The target is a putative FAD-linked oxidoreductase from bacteria, and the sequence shown may be one domain of it. The binder is a nanobody, a single antibody domain that makes most of its contacts through three loops, CDR1 to CDR3. Every structure and every outcome described here is computed; nothing has been measured at the bench.

Target sequence: MQDRSLVSSLQTAVGRENVLTKKEDLICYSYDPTPNHHLPEAVVIPGNSDEVTQVMRLAYAAGVPVTPRGAGTNISGSSIPVQGGLVLAMHRFDRIIEIDTANLCAVVEAGVITAEFQSRVEALGLFYPPDPQALNMSTLGGNVATNAGGPRGFKYGVTRDYVLGFKMVLPDGRILTVGGKTVKNVTGYDLTKLFVGSEGTLGVFTELTLRLIPLPESKRTMLAVFDDILAAARSVSAVIAAKIIPTTLEYMDQEAMRLIESENA

Starting binder sequence: QVKLEESGGGLVQAGRSLRLSCAASEHLLSFLAMGWFRQAPGKERESVAVIDMSNGGTSYADSVKGRFTISRDNAKKTLYLQMNSLKPEDTAVYYCAALSEGYTEFNSWGQGTQVTVSS

A model of the two together, with the target as the first chain:
Amino acid sequence: MQDRSLVSSLQTAVGRENVLTKKEDLICYSYDPTPNHHLPEAVVIPGNSDEVTQVMRLAYAAGVPVTPRGAGTNISGSSIPVQGGLVLAMHRFDRIIEIDTANLCAVVEAGVITAEFQSRVEALGLFYPPDPQALNMSTLGGNVATNAGGPRGFKYGVTRDYVLGFKMVLPDGRILTVGGKTVKNVTGYDLTKLFVGSEGTLGVFTELTLRLIPLPESKRTMLAVFDDILAAARSVSAVIAAKIIPTTLEYMDQEAMRLIESENA
Amino acid sequence: QVKLEESGGGLVQAGRSLRLSCAASEHLLSFLAMGWFRQAPGKERESVAVIDMSNGGTSYADSVKGRFTISRDNAKKTLYLQMNSLKPEDTAVYYCAALSEGYTEFNSWGQGTQVTVSS
């Protein structure tokens, strides 16, 4: 049985339709690939930061743990409540607030779907490289909470490398703001590194400031053939010296390919 | 004006442990977060660990996970860093820092305490 006083207060904070208490609804938010399957007391669906703040304060006063969850995002089993608690579904935090093409950054709400964000910035000639998994519809906030990497990590780095700042609601309802578009690499950048990958232990991300890079041109694959292994090794240094940063670099047969650095035609 | 004062540094053999302390002039719950940073000679300052003052949630740099533990004693207004299985790479000046409401970066810093790990 849910605590009716807490549920009523949550309904006042976020609206009755945004507090789920029926068992069939709660089961949808209890699924977890680990063996720890626990039903939450309620699922709360806030629409803005003020509502998140109110929910967090209510849960804090009641001593009830809060687990944030994005649409299609799996939160690490290390943050699953032992018994009961609230699930905070962040899918209404779905706005791309700003894409700043001049400064190569974007400000987004934490519930934005990563693939959707990537499509939006690519349409503008920009690129958000972190790609945590091709099979999941993950959110930007979930990717930041887990420091998701994925297959592009070698060339482009992981999620942590692309977080310039964030807003977070702490368990007691206070708002923590770190970094942003204009904050540079003194202590601000270092702070984002610690909060990225916290898996929800420090608070709930509501807004992110993300770094973008220019969209790469089409990929080209070349075969280069060398007479000996020393020549092959020297070619790696030459590629890097020519400022060509490959997505992948493999040792290949020493057969010739005539494709070379583009600007010497 | 917030004052933070580190202690507990020194010379220690690799594989051993050391505990750093940070005494604060204010109750720890007045801060949003507190943390430990370190700076090795010729390197940029880097974050080591952070603790959320509201519920005690913690986060660690990958290089220290499983070896270092941040903790606090609210009654003593003291933040701790327990450093186990120390490595020569952990040699640095260690700084305690606090983040107050209204700031976007750690705004209060101690003077630092030297930790030297010999092989």

Residues are numbered sequentially along each chain, so binder numbers may differ from standard antibody schemes. The target's site mixes several characters. Leu170, Leu176, Leu191, Leu194, Phe195 and Leu202 offer hydrophobic surface, Arg160 and Arg174 bring positive charge, and Asp172 and Asp190 bring negative charge. In the starting model, CDR1 lies near Arg174, CDR2 spans Pro171, Asp172, Leu194 and Leu202, and CDR3 reaches Leu176, Thr177, Gly179, Thr187 and Leu191.

Each round changes the parent, meaning the best design so far. A variant predicted to bind better becomes the next parent; otherwise the parent stays.

## Round 1: M53T

What consequence does M53T, a substitution in CDR2, have for the nanobody's binding to the target? Binding is predicted to become far weaker, so the starting design remains the parent. Met53 makes only slight contact with the target's Arg174, and with Thr53 the modelling finds no reliable placement for the binder. So small a contact does not explain so large a predicted drop.

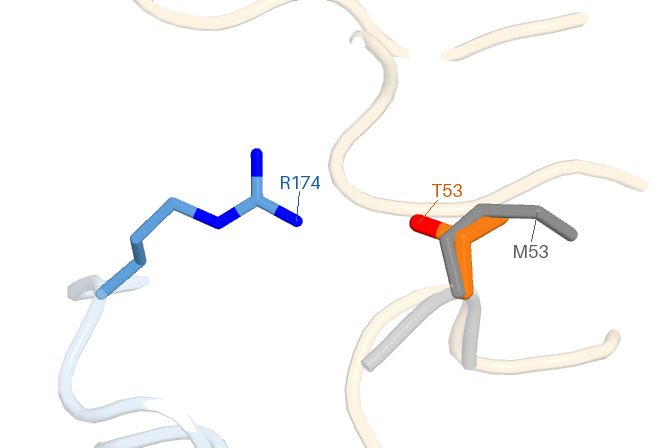
Close-up of M53T laid onto the earlier design's pose, with the old side chain in gray, the new one in orange and the target's Arg174 in blue. Only one of the repeated predictions is pictured each time, with dashes for its possible hydrogen bonds; a bond that most other predictions lack is treated as absent in the text.

## Round 2: A33V

Does A33V, in CDR1, bring about stronger binding than the parent's? Yes, far stronger binding is predicted, and A33V is carried forward. Ala33 has no lasting contact with the target, whereas Val33 packs against Leu176 and Phe195. The larger hydrophobic side chain probably makes better use of that hydrophobic surface. Elsewhere, the binder's Phe37 gains contact with Tyr189, while Ser47 loses a backbone hydrogen bond to Asp190 and Val50 loses its contact with Phe195.

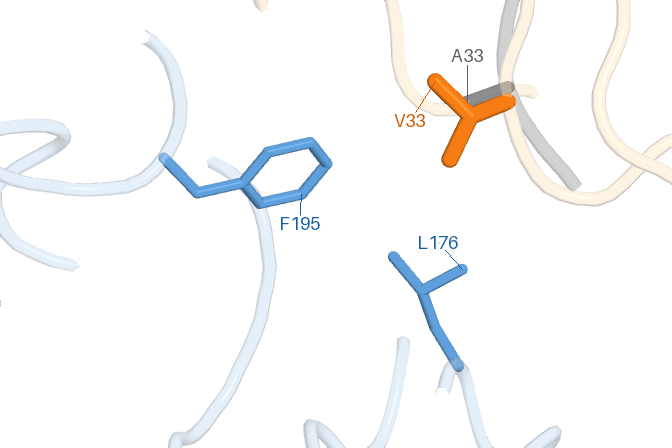
Close-up of A33V beside the target's Leu176 and Phe195.

## Round 3: S54K

We are choosing which designs to keep, so should the S54K variant, changed in CDR2, bind the target worse than the parent? Yes, far worse by prediction, and the parent stays. Ser54 gives a backbone hydrogen bond to Tyr60 and packs on Pro171 and Asp172. Lys54 gains a salt bridge with Asp172 but gives up the Tyr60 bond and the Pro171 contact. It also sits against Arg174, where two positive charges probably repel. Nearby, Leu29 and Phe31 lose their backbone hydrogen bonds to Arg174, and Leu32 loses Leu170. Asn55 does pick up a hydrogen bond to Tyr60 and contact with Asp172.

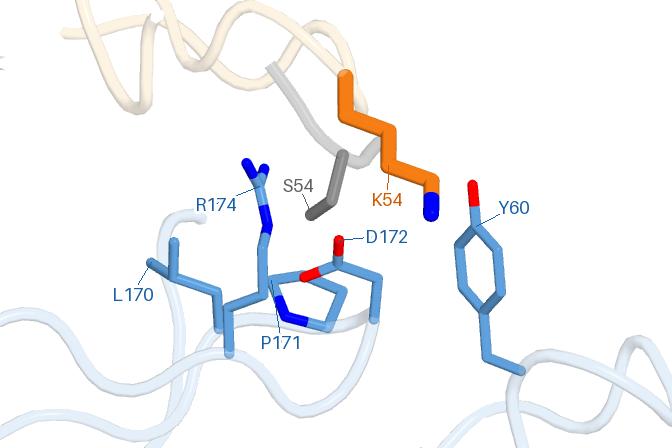
Close-up of S54K with the target's Tyr60, Leu170, Pro171, Asp172 and Arg174.

## Round 4: S54Y

True or false: S54Y strengthens binding to the target? False; binding is predicted to get far weaker, and the parent is unchanged. The small Ser54 sits against Pro171 and Asp172, with its backbone bonded to Tyr60. Once tyrosine replaces it, the predicted complex can no longer be placed with confidence. The likely trouble is size: a large aromatic ring may not fit where a small side chain did.

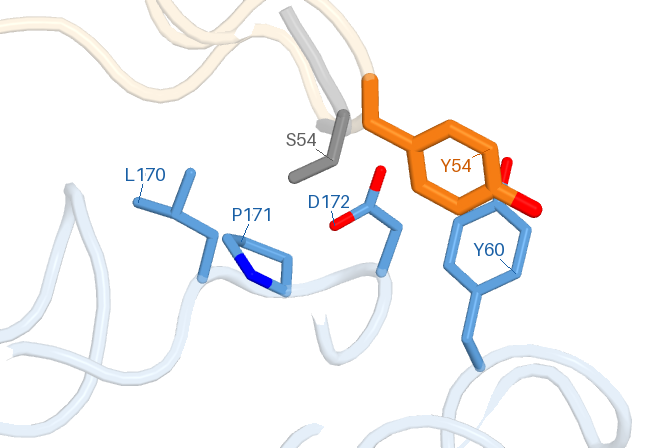
Close-up of S54Y with the target's Tyr60, Leu170, Pro171 and Asp172.

## Round 5: F31L/S54A

Does the F31L/S54A variant, with one substitution in CDR1 and one in CDR2, lose or gain affinity relative to the parent? It is predicted to lose affinity, so neither substitution is kept. Yet the listed contacts do not change. Leu31 keeps the backbone hydrogen bond to Arg174, and Ala54 keeps both its backbone hydrogen bond to Tyr60 and its packing on Pro171 and Asp172. The contacts therefore leave the predicted loss unexplained, and the pair does not show which substitution is responsible.

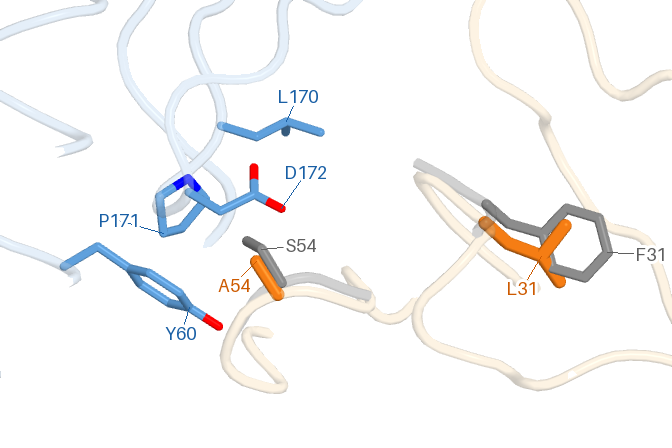
Close-up of F31L/S54A with the target's Tyr60, Leu170, Pro171 and Asp172.

## Round 6: E101L

Will the target be bound less tightly after E101L, in CDR3? Yes, far less tightly by prediction, and the parent stays. Glu101 only grazes Arg174 in the parent, and the leucine variant has no dependable predicted pose. One possible reason is that a hydrophobic side chain is a poorer neighbor for a charged arginine than an acidic one, though the slight original contact makes this tentative.

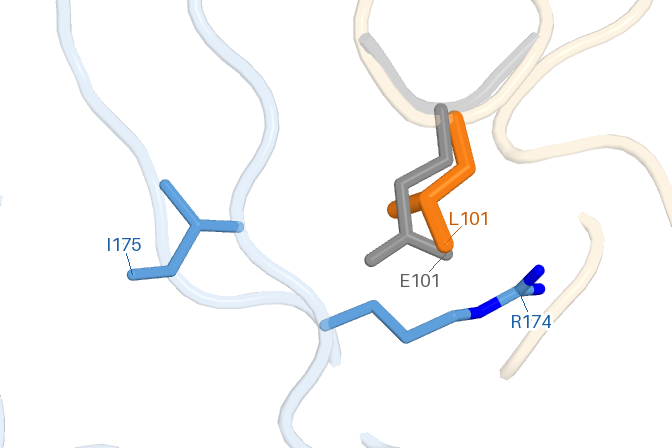
Close-up of E101L laid onto the earlier design's pose, with the target's Arg174 and Ile175.

## Round 7: V50L

What happens to binding when V50L is made in CDR2? Essentially nothing: predicted binding is about the same, and the parent keeps its valine. Val50 packs on Leu194. Leu50 reaches Leu194, Phe195 and Leu202, and the binder's Ser59 also touches Leu202. Both residues are hydrophobic and suit this surface, but the additional contacts bring no clear predicted gain.

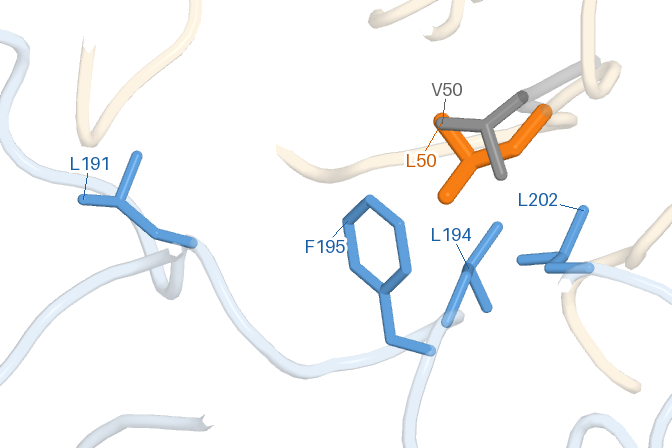
Close-up of V50L with the target's Leu191, Leu194, Phe195 and Leu202.

## Round 8: V50E

Does V50E, at the same CDR2 position, give stronger binding than the parent? No, binding is predicted to weaken greatly, and the parent stays. Val50 rests on Leu194, whereas the glutamate variant yields no trustworthy docked arrangement. A negative charge is probably unwelcome against such a hydrophobic surface.

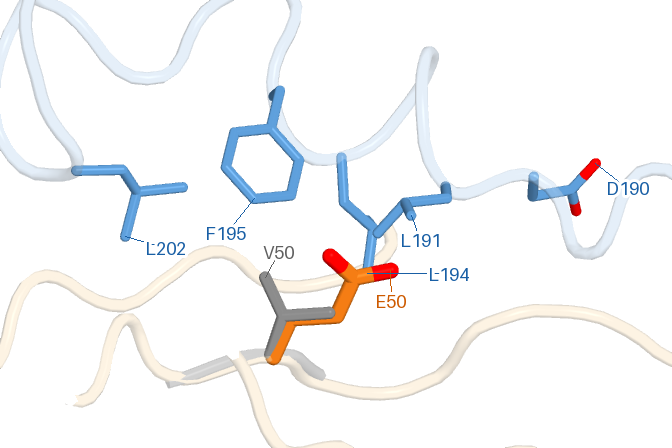
Close-up of V50E laid onto the earlier design's pose, with the target's Asp190, Leu191, Leu194, Phe195 and Leu202.

## Round 9: M53T/F106I

Should we expect the M53T/F106I variant, changed in CDR2 and CDR3, to bind the target worse than the parent? No, it is predicted to bind better, and both substitutions are carried forward. Thr53 has no lasting contact, where Met53 had only a slight one with Arg174. Ile106 packs on Thr187 and Leu191, where Phe106 scarcely met Leu191. Around them, Ser54 exchanges its backbone hydrogen bond to Tyr60 for packing on that residue, and Trp109 gains Thr187. Val33 loses Phe195, and Phe37 loses Tyr189. The firmer contact at Ile106 may help, but the pair does not separate the two effects.

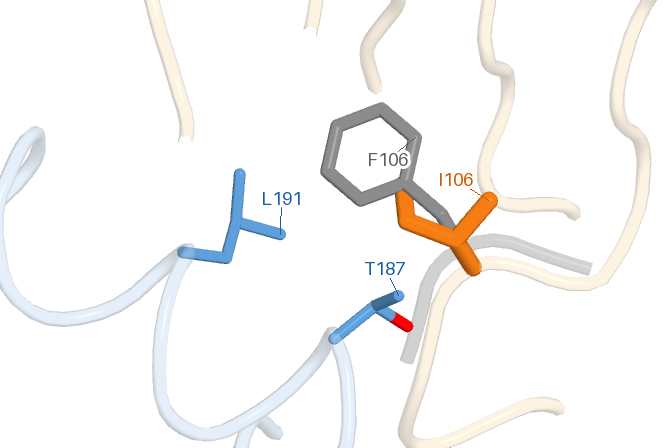
Close-up of F106I, from the M53T/F106I variant, with the target's Thr187 and Leu191.

## Round 10: D52V

True or false: D52V, in CDR2, strengthens binding? True, binding is predicted to improve, and D52V joins the parent. Asp52 packs on Pro171; Val52 instead meets Leu170, Phe195 and Leu202. An uncharged, hydrophobic side chain probably suits these neighbors better. Val33 again packs on Leu176 and Phe195, and Ser54 regains its backbone hydrogen bond to Tyr60. Against this, the Ser47 side chain loses a hydrogen bond to the backbone of Asp190, and Thr58 loses a backbone hydrogen bond to Thr201.

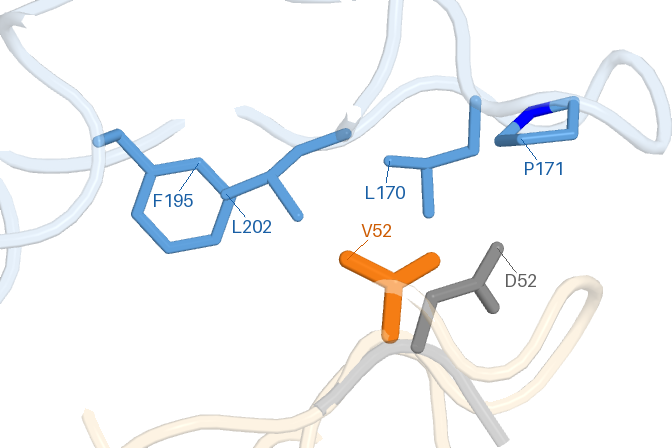
Close-up of D52V with the target's Leu170, Pro171, Phe195 and Leu202.

## Round 11: L29I

Does the L29I variant, changed in CDR1, gain or lose affinity relative to the parent? Neither, to any clear degree: the prediction is about the same, and the parent keeps Leu29. Both residues make the same backbone hydrogen bond to Arg174. That bond does not come from the side chain, which probably explains why the two similar residues are interchangeable here.

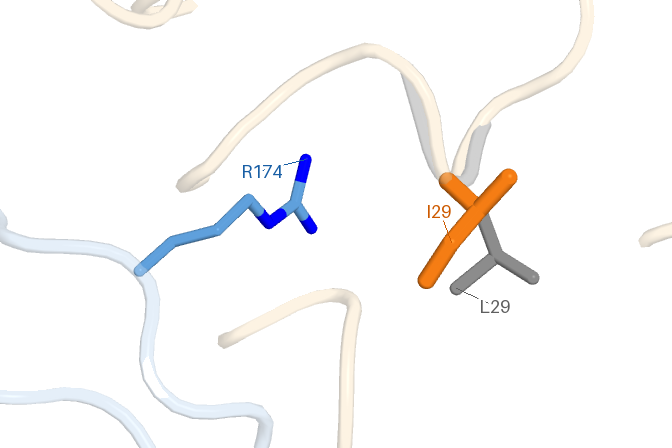
Close-up of L29I with the target's Arg174.

## Round 12: S30F/L32I

Will the target be bound less tightly after S30F/L32I, both in CDR1? No, about equally tightly by prediction, and the parent is retained. Phe30 touches Arg174 as lightly as Ser30 did, and Ile32 packs on Leu170, Arg174 and Leu176 just as Leu32 did. Elsewhere, Phe37 gains Thr187, Val50 gains Phe195, and Glu105 gains a hydrogen bond to Asn185, without a clear predicted benefit. The similar size and hydrophobicity of leucine and isoleucine fit this result.

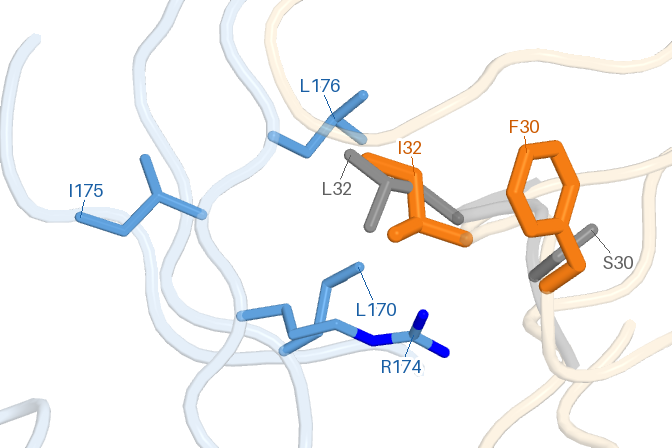
Close-up of S30F/L32I with the target's Leu170, Arg174, Ile175 and Leu176.

## Round 13: S30K

What consequence does S30K, again in CDR1, have for binding? No clear one: predicted binding is about the same, and the parent stays. Lys30, like Ser30, meets Arg174 only lightly. With so little contact, the added positive charge probably matters little.

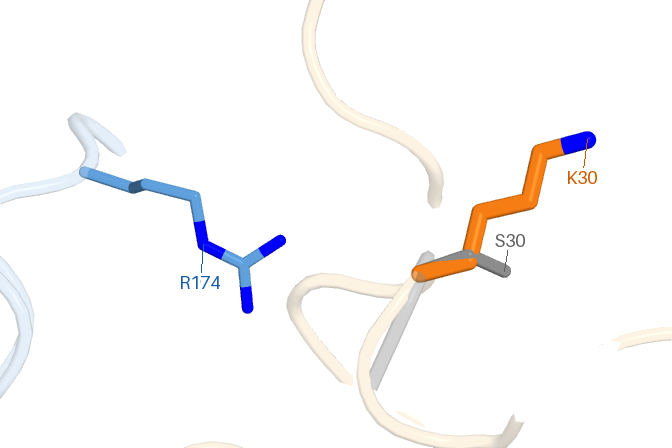
Close-up of S30K with the target's Arg174.

## Round 14: E101T/I106L

Does E101T/I106L, with both substitutions in CDR3, produce stronger binding than the parent's? No; predicted binding roughly matches it, and the parent is kept. Glu101 packs on Arg174, while Thr101 scarcely meets it. Leu106 packs on Tyr189 and Leu191, where Ile106 made only light contact with Thr187 and Leu191. The weaker contact at one position may offset the firmer contact at the other, but the pair cannot confirm this.

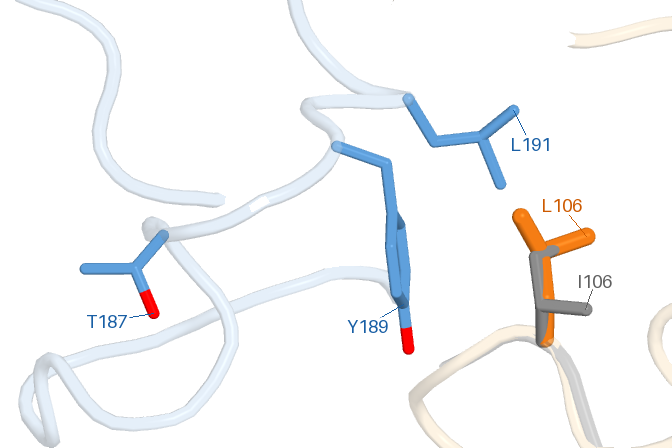
Close-up of I106L, from the E101T/I106L variant, with the target's Thr187, Tyr189 and Leu191.

## Round 15: L29F/F31H

If we must decide whether to keep the L29F/F31H variant, changed twice in CDR1, should it bind worse than the parent? Yes, far worse by prediction, so it is set aside. Phe29 loses the backbone hydrogen bond to Arg174. His31 keeps its own, packs on Arg174 and adds a hydrogen bond to Asp172. Meanwhile Leu32 loses its packing on Leu170, Arg174 and Leu176, a hydrophobic loss that probably contributes. Thr58 regains its backbone hydrogen bond to Thr201 and Leu99 gains Leu191. The two substitutions' effects remain unseparated.

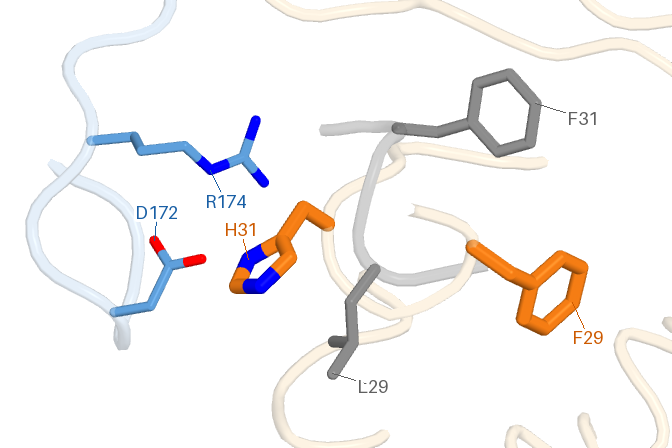
Close-up of L29F/F31H, with the old binder laid onto the new pose and the target's Asp172 and Arg174 shown.

## The best design and what the target wants

The best design is the parent from round 10, carrying A33V, D52V, M53T and F106I. It is predicted to bind far better than the starting design, with a confidently modelled interface.

Final binder sequence: QVKLEESGGGLVQAGRSLRLSCAASEHLLSFLVMGWFRQAPGKERESVAVIVTSNGGTSYADSVKGRFTISRDNAKKTLYLQMNSLKPEDTAVYYCAALSEGYTEINSWGQGTQVTVSS

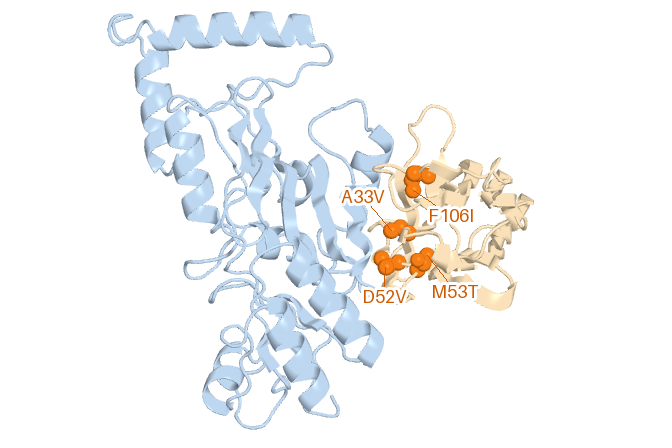
The whole final complex, with the target in pale blue, the binder in pale orange and the side chains that differ from the start as orange spheres.

For this target, the predictions favor a hydrophobic center. Valine at 33 and 52 meets Leu176, Phe195, Leu170 and Leu202, and each was favored when changed alone. Position 50 also needs a hydrophobic side chain: valine and leucine are predicted to do about equally well, while glutamate does far worse. Leucine at 32 packs on Leu170, Arg174 and Leu176, and isoleucine appears acceptable there, though it was tried only alongside S30F.

At the edge, position 54 favors serine. Lysine and tyrosine are both predicted to be far worse, while alanine's effect is tangled with F31L. Positions 29 and 31 offer backbone hydrogen bonds to Arg174. Isoleucine is tolerated at 29, but the paired change to phenylalanine and histidine is best avoided. Position 30 seems permissive.

In CDR3, leucine at 101 is to be avoided; glutamate can pack on Arg174, and threonine is tolerated at least alongside I106L. Isoleucine or leucine at 106 can pack on Leu191, but neither was tested alone. Threonine at 53 is also unsettled: it was predicted to be harmful alone in the starting design, yet acceptable with F106I once Val33 was present.

Polar contacts complete the interface: Ser47 with Asp190, Ser59 with the backbone of Leu194, and the backbone of Thr104 with Gly179. None of these three was varied, so keeping them is a cautious choice rather than a tested lesson.